# Designing a nanobody against ribosomal protein bS20

The target is small ribosomal subunit protein bS20 from Nitrospirota.

Target sequence: MQTLAAKSAPKKNLSALKRDRQTEKRNERNRTERTKIKSVIKAVEASVKASEKDTSVSALQKAIKTISSASSKGIIHKNNASRKISRLTKKVNALSKTAEA

Starting nanobody, numbered sequentially along the chain: QVQLQESGGGLVQAGGSLRLSCAASAALSSFISMGWYRQAPGKERAAAAAALNDGTKVAADSVKGRFTISRDNAKNTVYLQMNSLKPEDTAVYYCAAISMGYPSTEYWGQGTQVTVSS

Predicted starting complex, target first:
């Protein structure tokens, strides 16, 4: 049994395995959250394309909730979340301005 | 734990005006979005108007030009000025706020009844 001599090697192996598992877990969580964000963004954009203003306002608020939740979980940076929310809001408001003309 | 308290609802004749208030127990800068939803009898709750903390506003076509959302940061209060009210505006109006903070991202008031008689 090479516990003392292999302790450095098992430590290196255990540390490498831990880093690999943490990296994979982080990557999977990031992919899942980014998919949710893309989905709610697509829902806003689809409602805007369909010229359904009241639906688009409701979809926008759902998107804001989803993006804000991802930010609070650390999946995306607060500034990134704010920019995504601002861009979607402008798309919804452009529909309103077009209807005013 | 954030609390929202609506006030200002009531009975008003068509063509009249009301101002709703939503007092928050936290600074308004804590929220990325604050707004008003309404639920008419037999209908699903729908967004009426909302404001982002950068001043950007959005409103449903059904209330556009008649409802104005505003805020008073010193009082931690958001207002909905409702003008040219119609019977179809009759609903329970809810204040809602969204934050990026833990433990919750969404807060709701208990609602205030607005009834517009013809």

Every structure and outcome here comes from computer prediction, with nothing measured in a lab.

## CDR2 and its neighbouring loops

Q: Binder Leu52, in CDR2, rests against target Ile85 and Thr89. What is the impact of Leu52 to Glu on predicted binding strength?

A: Predicted strength falls sharply, and the candidate has no reliable placement on the target. A likely cause is the cost of stripping water from a charge beside a nonpolar patch. The starting design remains the parent, the best design so far.

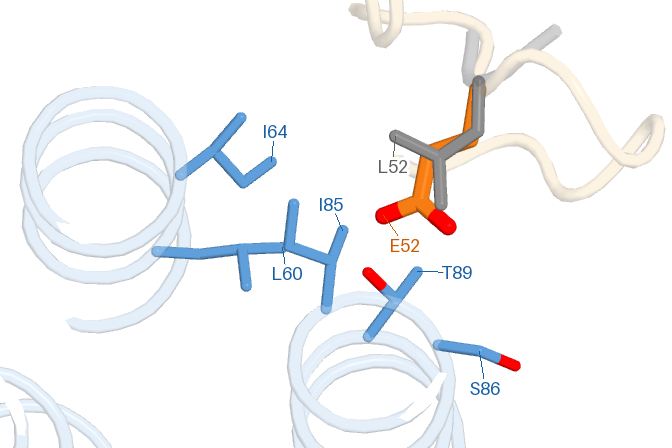
Leu52 to Glu near target Ile85 and Thr89, with the old side chain gray, the new one orange and target residues blue. The close-ups each come from a single predicted structure, whose polar contacts are dashed; the text follows the consensus of the predictions, so the two can differ.

Q: Binder Glu106, in CDR3, lies against target Lys65 and forms a salt bridge with it. Is Glu106 to Val predicted to bind better or worse than the parent?

A: Far worse in the prediction, with no dependable pose. Valine cannot pair with lysine's positive charge, which suggests that the acid matters here.

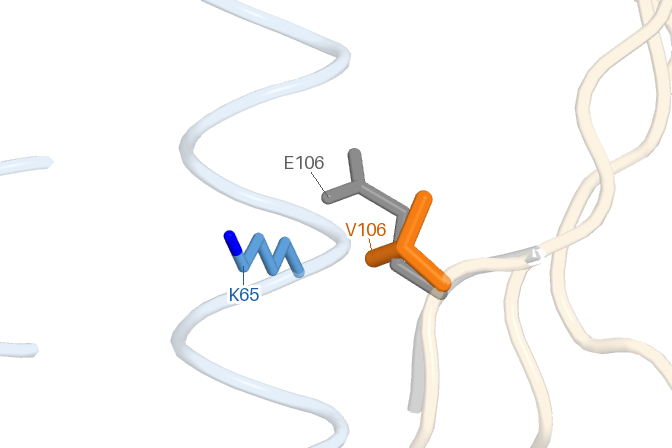
Glu106 to Val beside target Lys65.

Q: Binder Ala59, in CDR2, only grazes target Lys53 and Val57. Does Ala59 to Tyr do anything to modelled binding?

A: Yes, it weakens modelled binding. A large aromatic ring may not fit here, though the pose is too uncertain to show a clash.

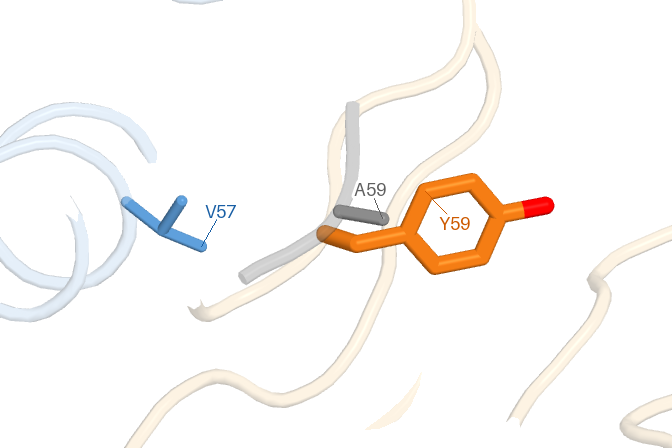
Ala59 to Tyr beside target Val57.

Q: Back at binder Leu52, which covers target Ile85 and Thr89, how does Leu52 to Arg affect predicted strength?

A: Predicted strength decreases, and the placement is unreliable. Arginine costs less than glutamate did, but both charges lose to leucine, so this site probably prefers a nonpolar side chain.

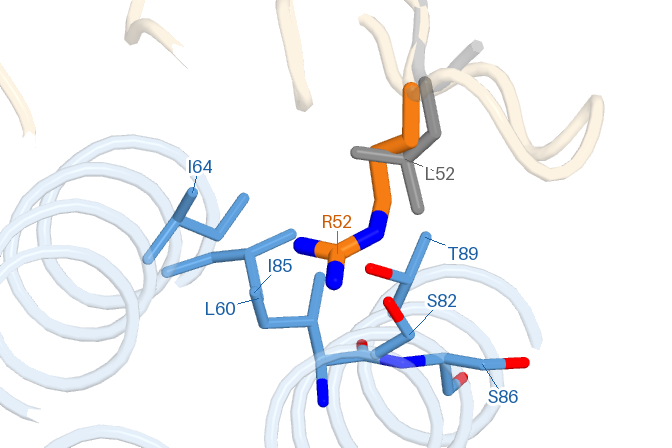
Leu52 to Arg among target Leu60, Ile64, Ile85 and Thr89.

Q: Binder Ala59 brushes target Lys53 and Val57, while Ser99 in CDR3 brushes target Ser68. Should we expect better or worse binding from Ala59 to Val together with Ser99 to Gly?

A: Worse; expected binding drops, and no convincing pose emerges. Branched valine could crowd its neighbours and glycine could loosen CDR3, but their effects cannot be separated.

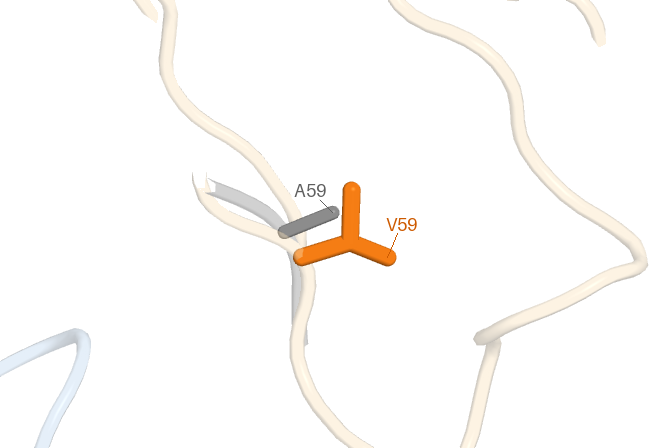
Ala59 to Val, with no target residue close enough to draw.

Q: Binder Ala50, in CDR2, just reaches target Gln61. Does Ala50 to His change predicted binding at all?

A: Yes, it is predicted to weaken it. The new contacts are unclear, but the ring may need more room than alanine's methyl group leaves.

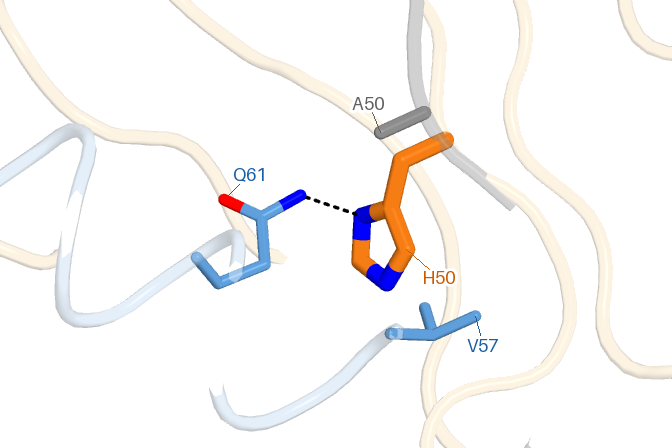
Ala50 to His near target Val57 and Gln61.

Q: With binder Ala50 skimming target Gln61 and binder Leu52 against target Ile85 and Thr89, what do Ala50 to Ser and Leu52 to Asp together do to computed affinity?

A: Computed affinity drops steeply, leaving no trustworthy pose. Another charge at position 52 fits the earlier losses, although the serine may share the blame.

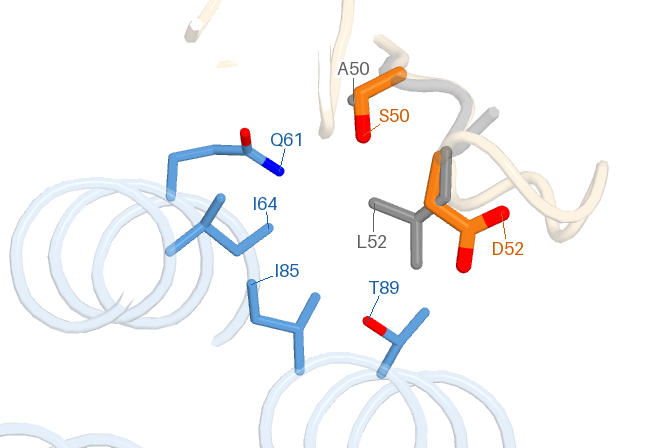
Ala50 to Ser and Leu52 to Asp near target Gln61, Ile64, Ile85 and Thr89.

Q: Binder Ser33, in CDR1, hydrogen bonds to target Gln61, and Ile98, in CDR3, leans on target Ile64 and Lys65. Is a candidate with Ser33 to Asn and Ile98 to Lys predicted to bind better or worse?

A: Worse; predicted binding drops and the pose is uncertain. The new lysine could be repelled by target Lys65, or asparagine could upset the hydrogen bond's geometry. Neither mutation is tested alone.

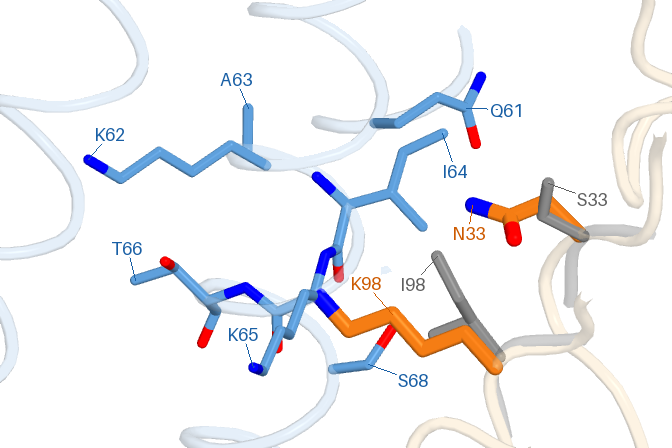
Ser33 to Asn and Ile98 to Lys near target Gln61, Ile64 and Lys65.

Q: Binder Asp54, in CDR2, makes only glancing contact with target Ser86. Does Asp54 to Gln matter to modelled binding?

A: Yes, modelled binding weakens, with no reliable contacts to explain why. Aspartate often stabilizes tight turns, so its role may be to shape the loop.

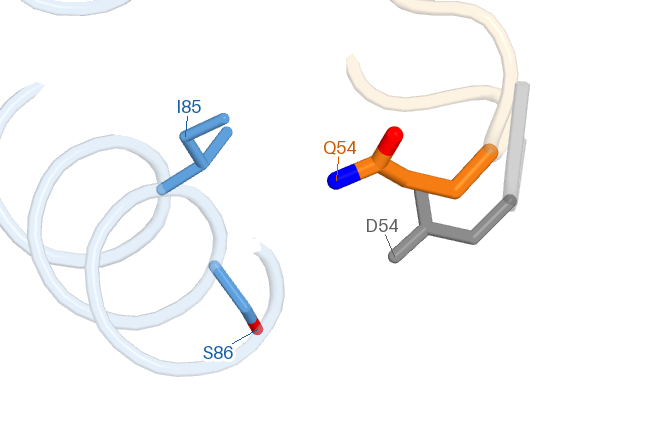
Binder Asp54 to Gln near target Ile85 and Ser86.

Q: Binder Lys57, in CDR2, makes a backbone hydrogen bond to target Asn93. What is the impact of Lys57 to Gly on predicted strength?

A: Predicted strength decreases, and the candidate cannot be placed with confidence. Glycine can still make backbone bonds, but its flexibility may unsettle this stretch. The parent is still the starting design.

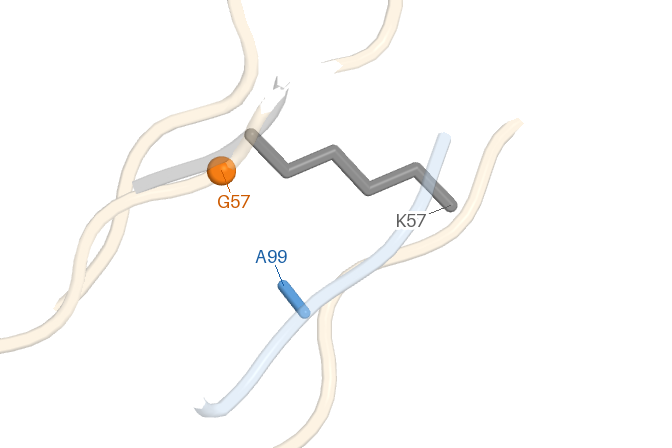
Lys57 to Gly, shown with target Ala99.

Q: Binder Thr56, also in CDR2, sits against target Thr89. Is Thr56 to Met expected to bind better or worse than the parent?

A: Better; expected binding improves, and this candidate becomes the parent. Met56 keeps target Thr89 and extends to Ser86 and Lys90, while binder Leu52 gains contact with target Ile64. The long, flexible side chain probably covers more of the helix, including the hydrocarbon stem of the lysine.

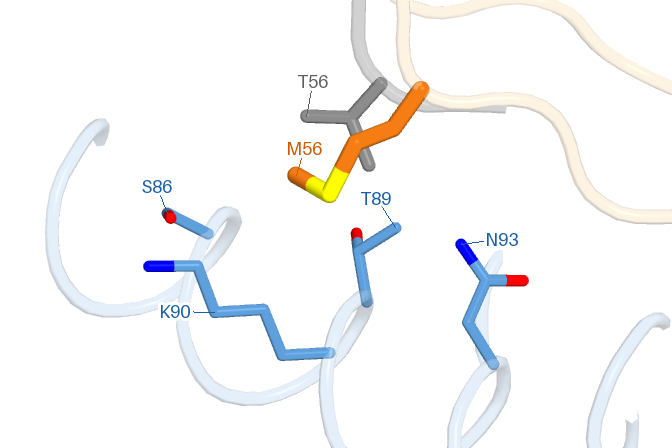
Thr56 to Met beside target Ser86, Thr89, Lys90 and Asn93.

## CDR3 and CDR1 along the target helix

Q: In this parent, binder Met100 in CDR3 lies on target Ser68 and Ala81. Does Met100 to Ile do anything to predicted binding?

A: Yes, it strengthens predicted binding, and Ile100 joins Met56 in the parent. Isoleucine only skims target Ser68 and Ser72, and binder Ile98 loses target Ile64, but binder Gly101 gains a backbone hydrogen bond to target Ser72. The benefit may come from how a shorter, branched residue positions the loop.

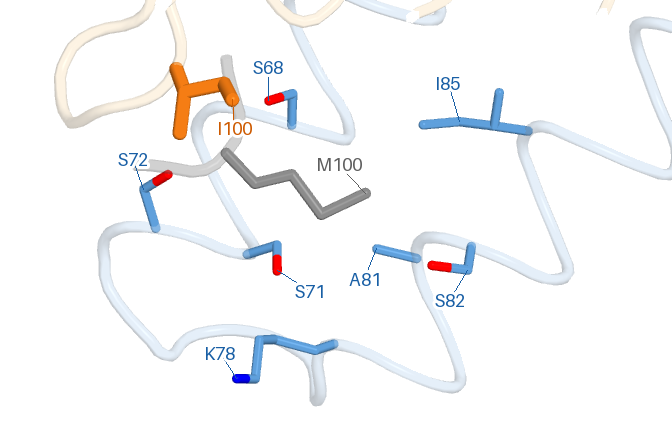
Met100 to Ile near target Ser68, Ser72 and Ala81.

Q: Binder Ser33 still hydrogen bonds to target Gln61. How does Ser33 to Phe affect computed affinity?

A: Computed affinity decreases greatly. The ring presses on target Gln61 and Ile64, binder Tyr37 and Glu106 gain hydrogen bonds to that glutamine, and binder Lys64 bonds to the backbone of target Ser96. These additions apparently cannot replace a small hydroxyl side chain in the right place.

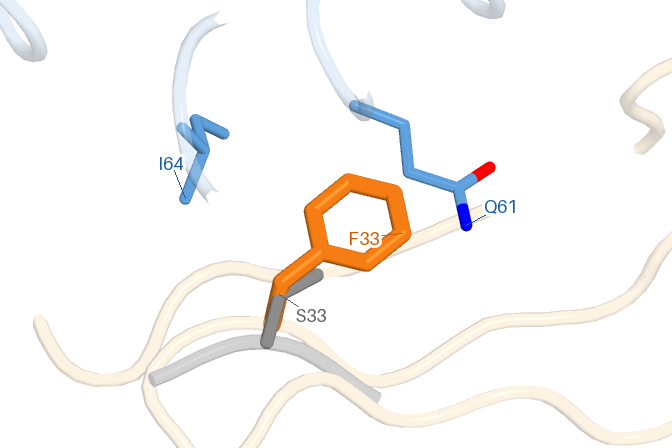
Ser33 to Phe beside target Gln61 and Ile64.

Q: Binder Ser99 has only faint contact with target Ser68. Is Ser99 to Thr predicted to bind better or worse?

A: Much worse; predicted binding drops steeply. Threonine's own contact is just as faint, but binder Ile32 and Leu52 lose target Ile64, and binder Ala47 loses target Val57. Binder Ile98 does regain target Ile64, and binder Glu106 gains a salt bridge to target Lys65. The extra methyl group may shift how the whole nanobody sits.

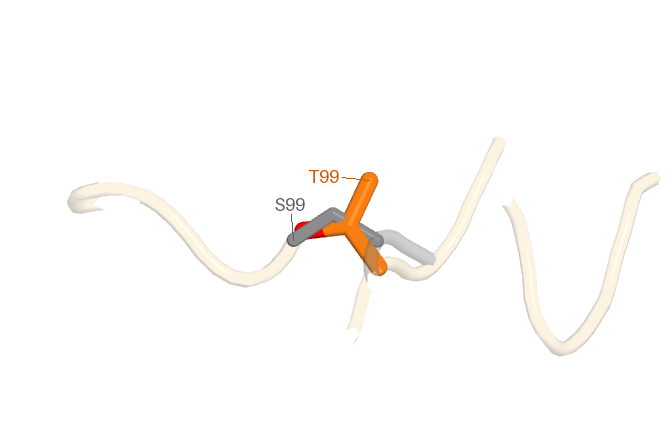
Ser99 to Thr, with no target residue near enough to show.

Q: Binder Tyr102, in CDR3, rests on target Ser72 and Lys73. Does Tyr102 to Asp change modelled binding?

A: Yes, it greatly weakens modelled binding. Aspartate finds no lasting partner, even in target Lys73. Binder Gly101 loses its bond to target Ser72, binder Ile32 leaves target Ile64, and binder Ile98 trades target Gln61 for Ile64. New contacts from binder Ser62 to target Asp54 and binder Pro103 to target Ser68 do not compensate. Perhaps the acid favors water and draws the loop tip away.

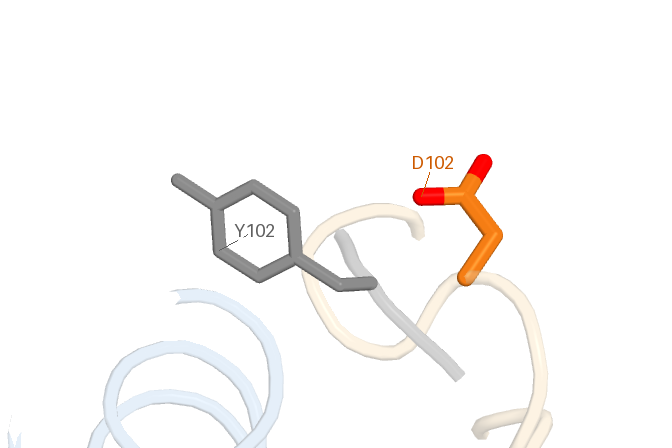
Tyr102 to Asp, with no target residue within drawing range.

Q: The parent keeps Tyr102 against target Ser72 and Lys73, while its Thr105 has no consistent target contact. What is the impact of Tyr102 to Pro plus Thr105 to Asp on predicted strength?

A: Predicted strength increases, and both mutations enter the parent. Pro102 just grazes target Ser72, and Asp105 has no steady partner. Binder Ser104 gains a hydrogen bond to target Ser68, binder Ile32 meets target Ile85, and binder Ile98 moves from target Gln61 to Ile64. The bond from binder Gly101 to target Ser72 disappears, so neither it nor the tyrosine seems essential. Proline may stiffen the loop, or aspartate may suit this lysine-rich target; neither can be credited alone.

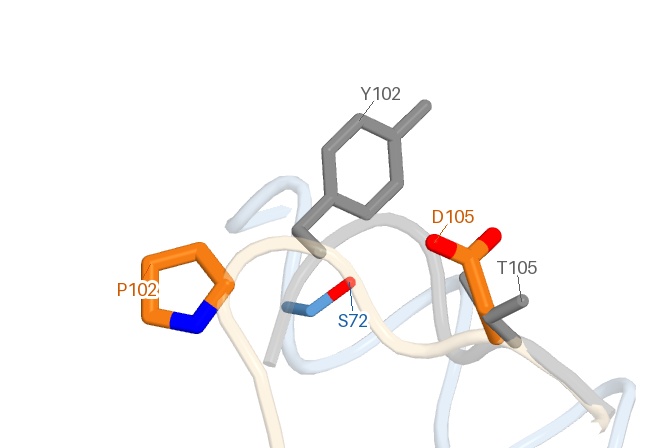
Tyr102 to Pro and Thr105 to Asp, shown with target Ser72.

Q: Binder Ser104 now nestles against target Ser68, hydrogen bonds to it, and makes a backbone hydrogen bond to target Ser72. Should we expect Ser104 to Asn to bind better or worse?

A: Far worse by prediction, so the parent stands. Asparagine hydrogen bonds to target Ser72 but gives up Ser68, and binder Ile32 loses target Ile85. Serine's short reach probably lets the loop lie close to the helix.

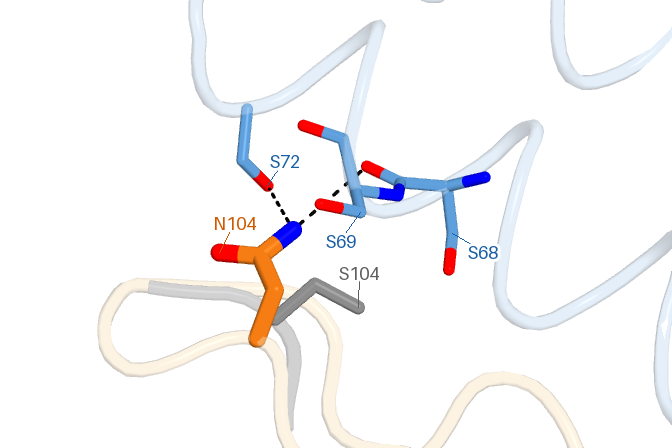
Ser104 to Asn beside target Ser68, Ser69 and Ser72.

## The whole interface

The best design carries Thr56 to Met, Met100 to Ile, Tyr102 to Pro and Thr105 to Asp. It is predicted to bind far better than the start, with moderate confidence in its modelled interface.

Final sequence: QVQLQESGGGLVQAGGSLRLSCAASAALSSFISMGWYRQAPGKERAAAAAALNDGMKVAADSVKGRFTISRDNAKNTVYLQMNSLKPEDTAVYYCAAISIGPPSDEYWGQGTQVTVSS

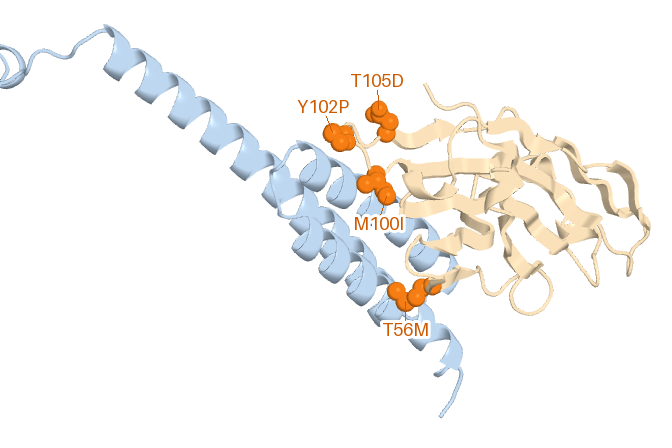
The final complex, with the target pale blue, the binder pale orange and the mutated side chains as orange spheres.

The predictions favor nonpolar CDR2 side chains against the target's helices: Leu52 on target Ile64 and Thr89, and a long Met56 across target Ser86, Thr89 and Lys90. Binder Ile32, Val58 and Ile98 extend this packing. At the polar sites, they favor small serines at binder positions 33 and 104, facing target Gln61 and Ser68, and an acid at 106, facing target Lys65. The binder's framework adds Tyr37 against target Gln61 and Asp61 paired with target Lys53, though neither is varied here.

In CDR3, the predictions prefer Ile100 and the combination of Pro102 with Asp105, possibly for their effect on loop shape. They disfavor charge at binder position 52, larger side chains at 33, 50, 59, 99 and 104, glutamine at 54, glycine at 57, valine at 106 and aspartate at 102.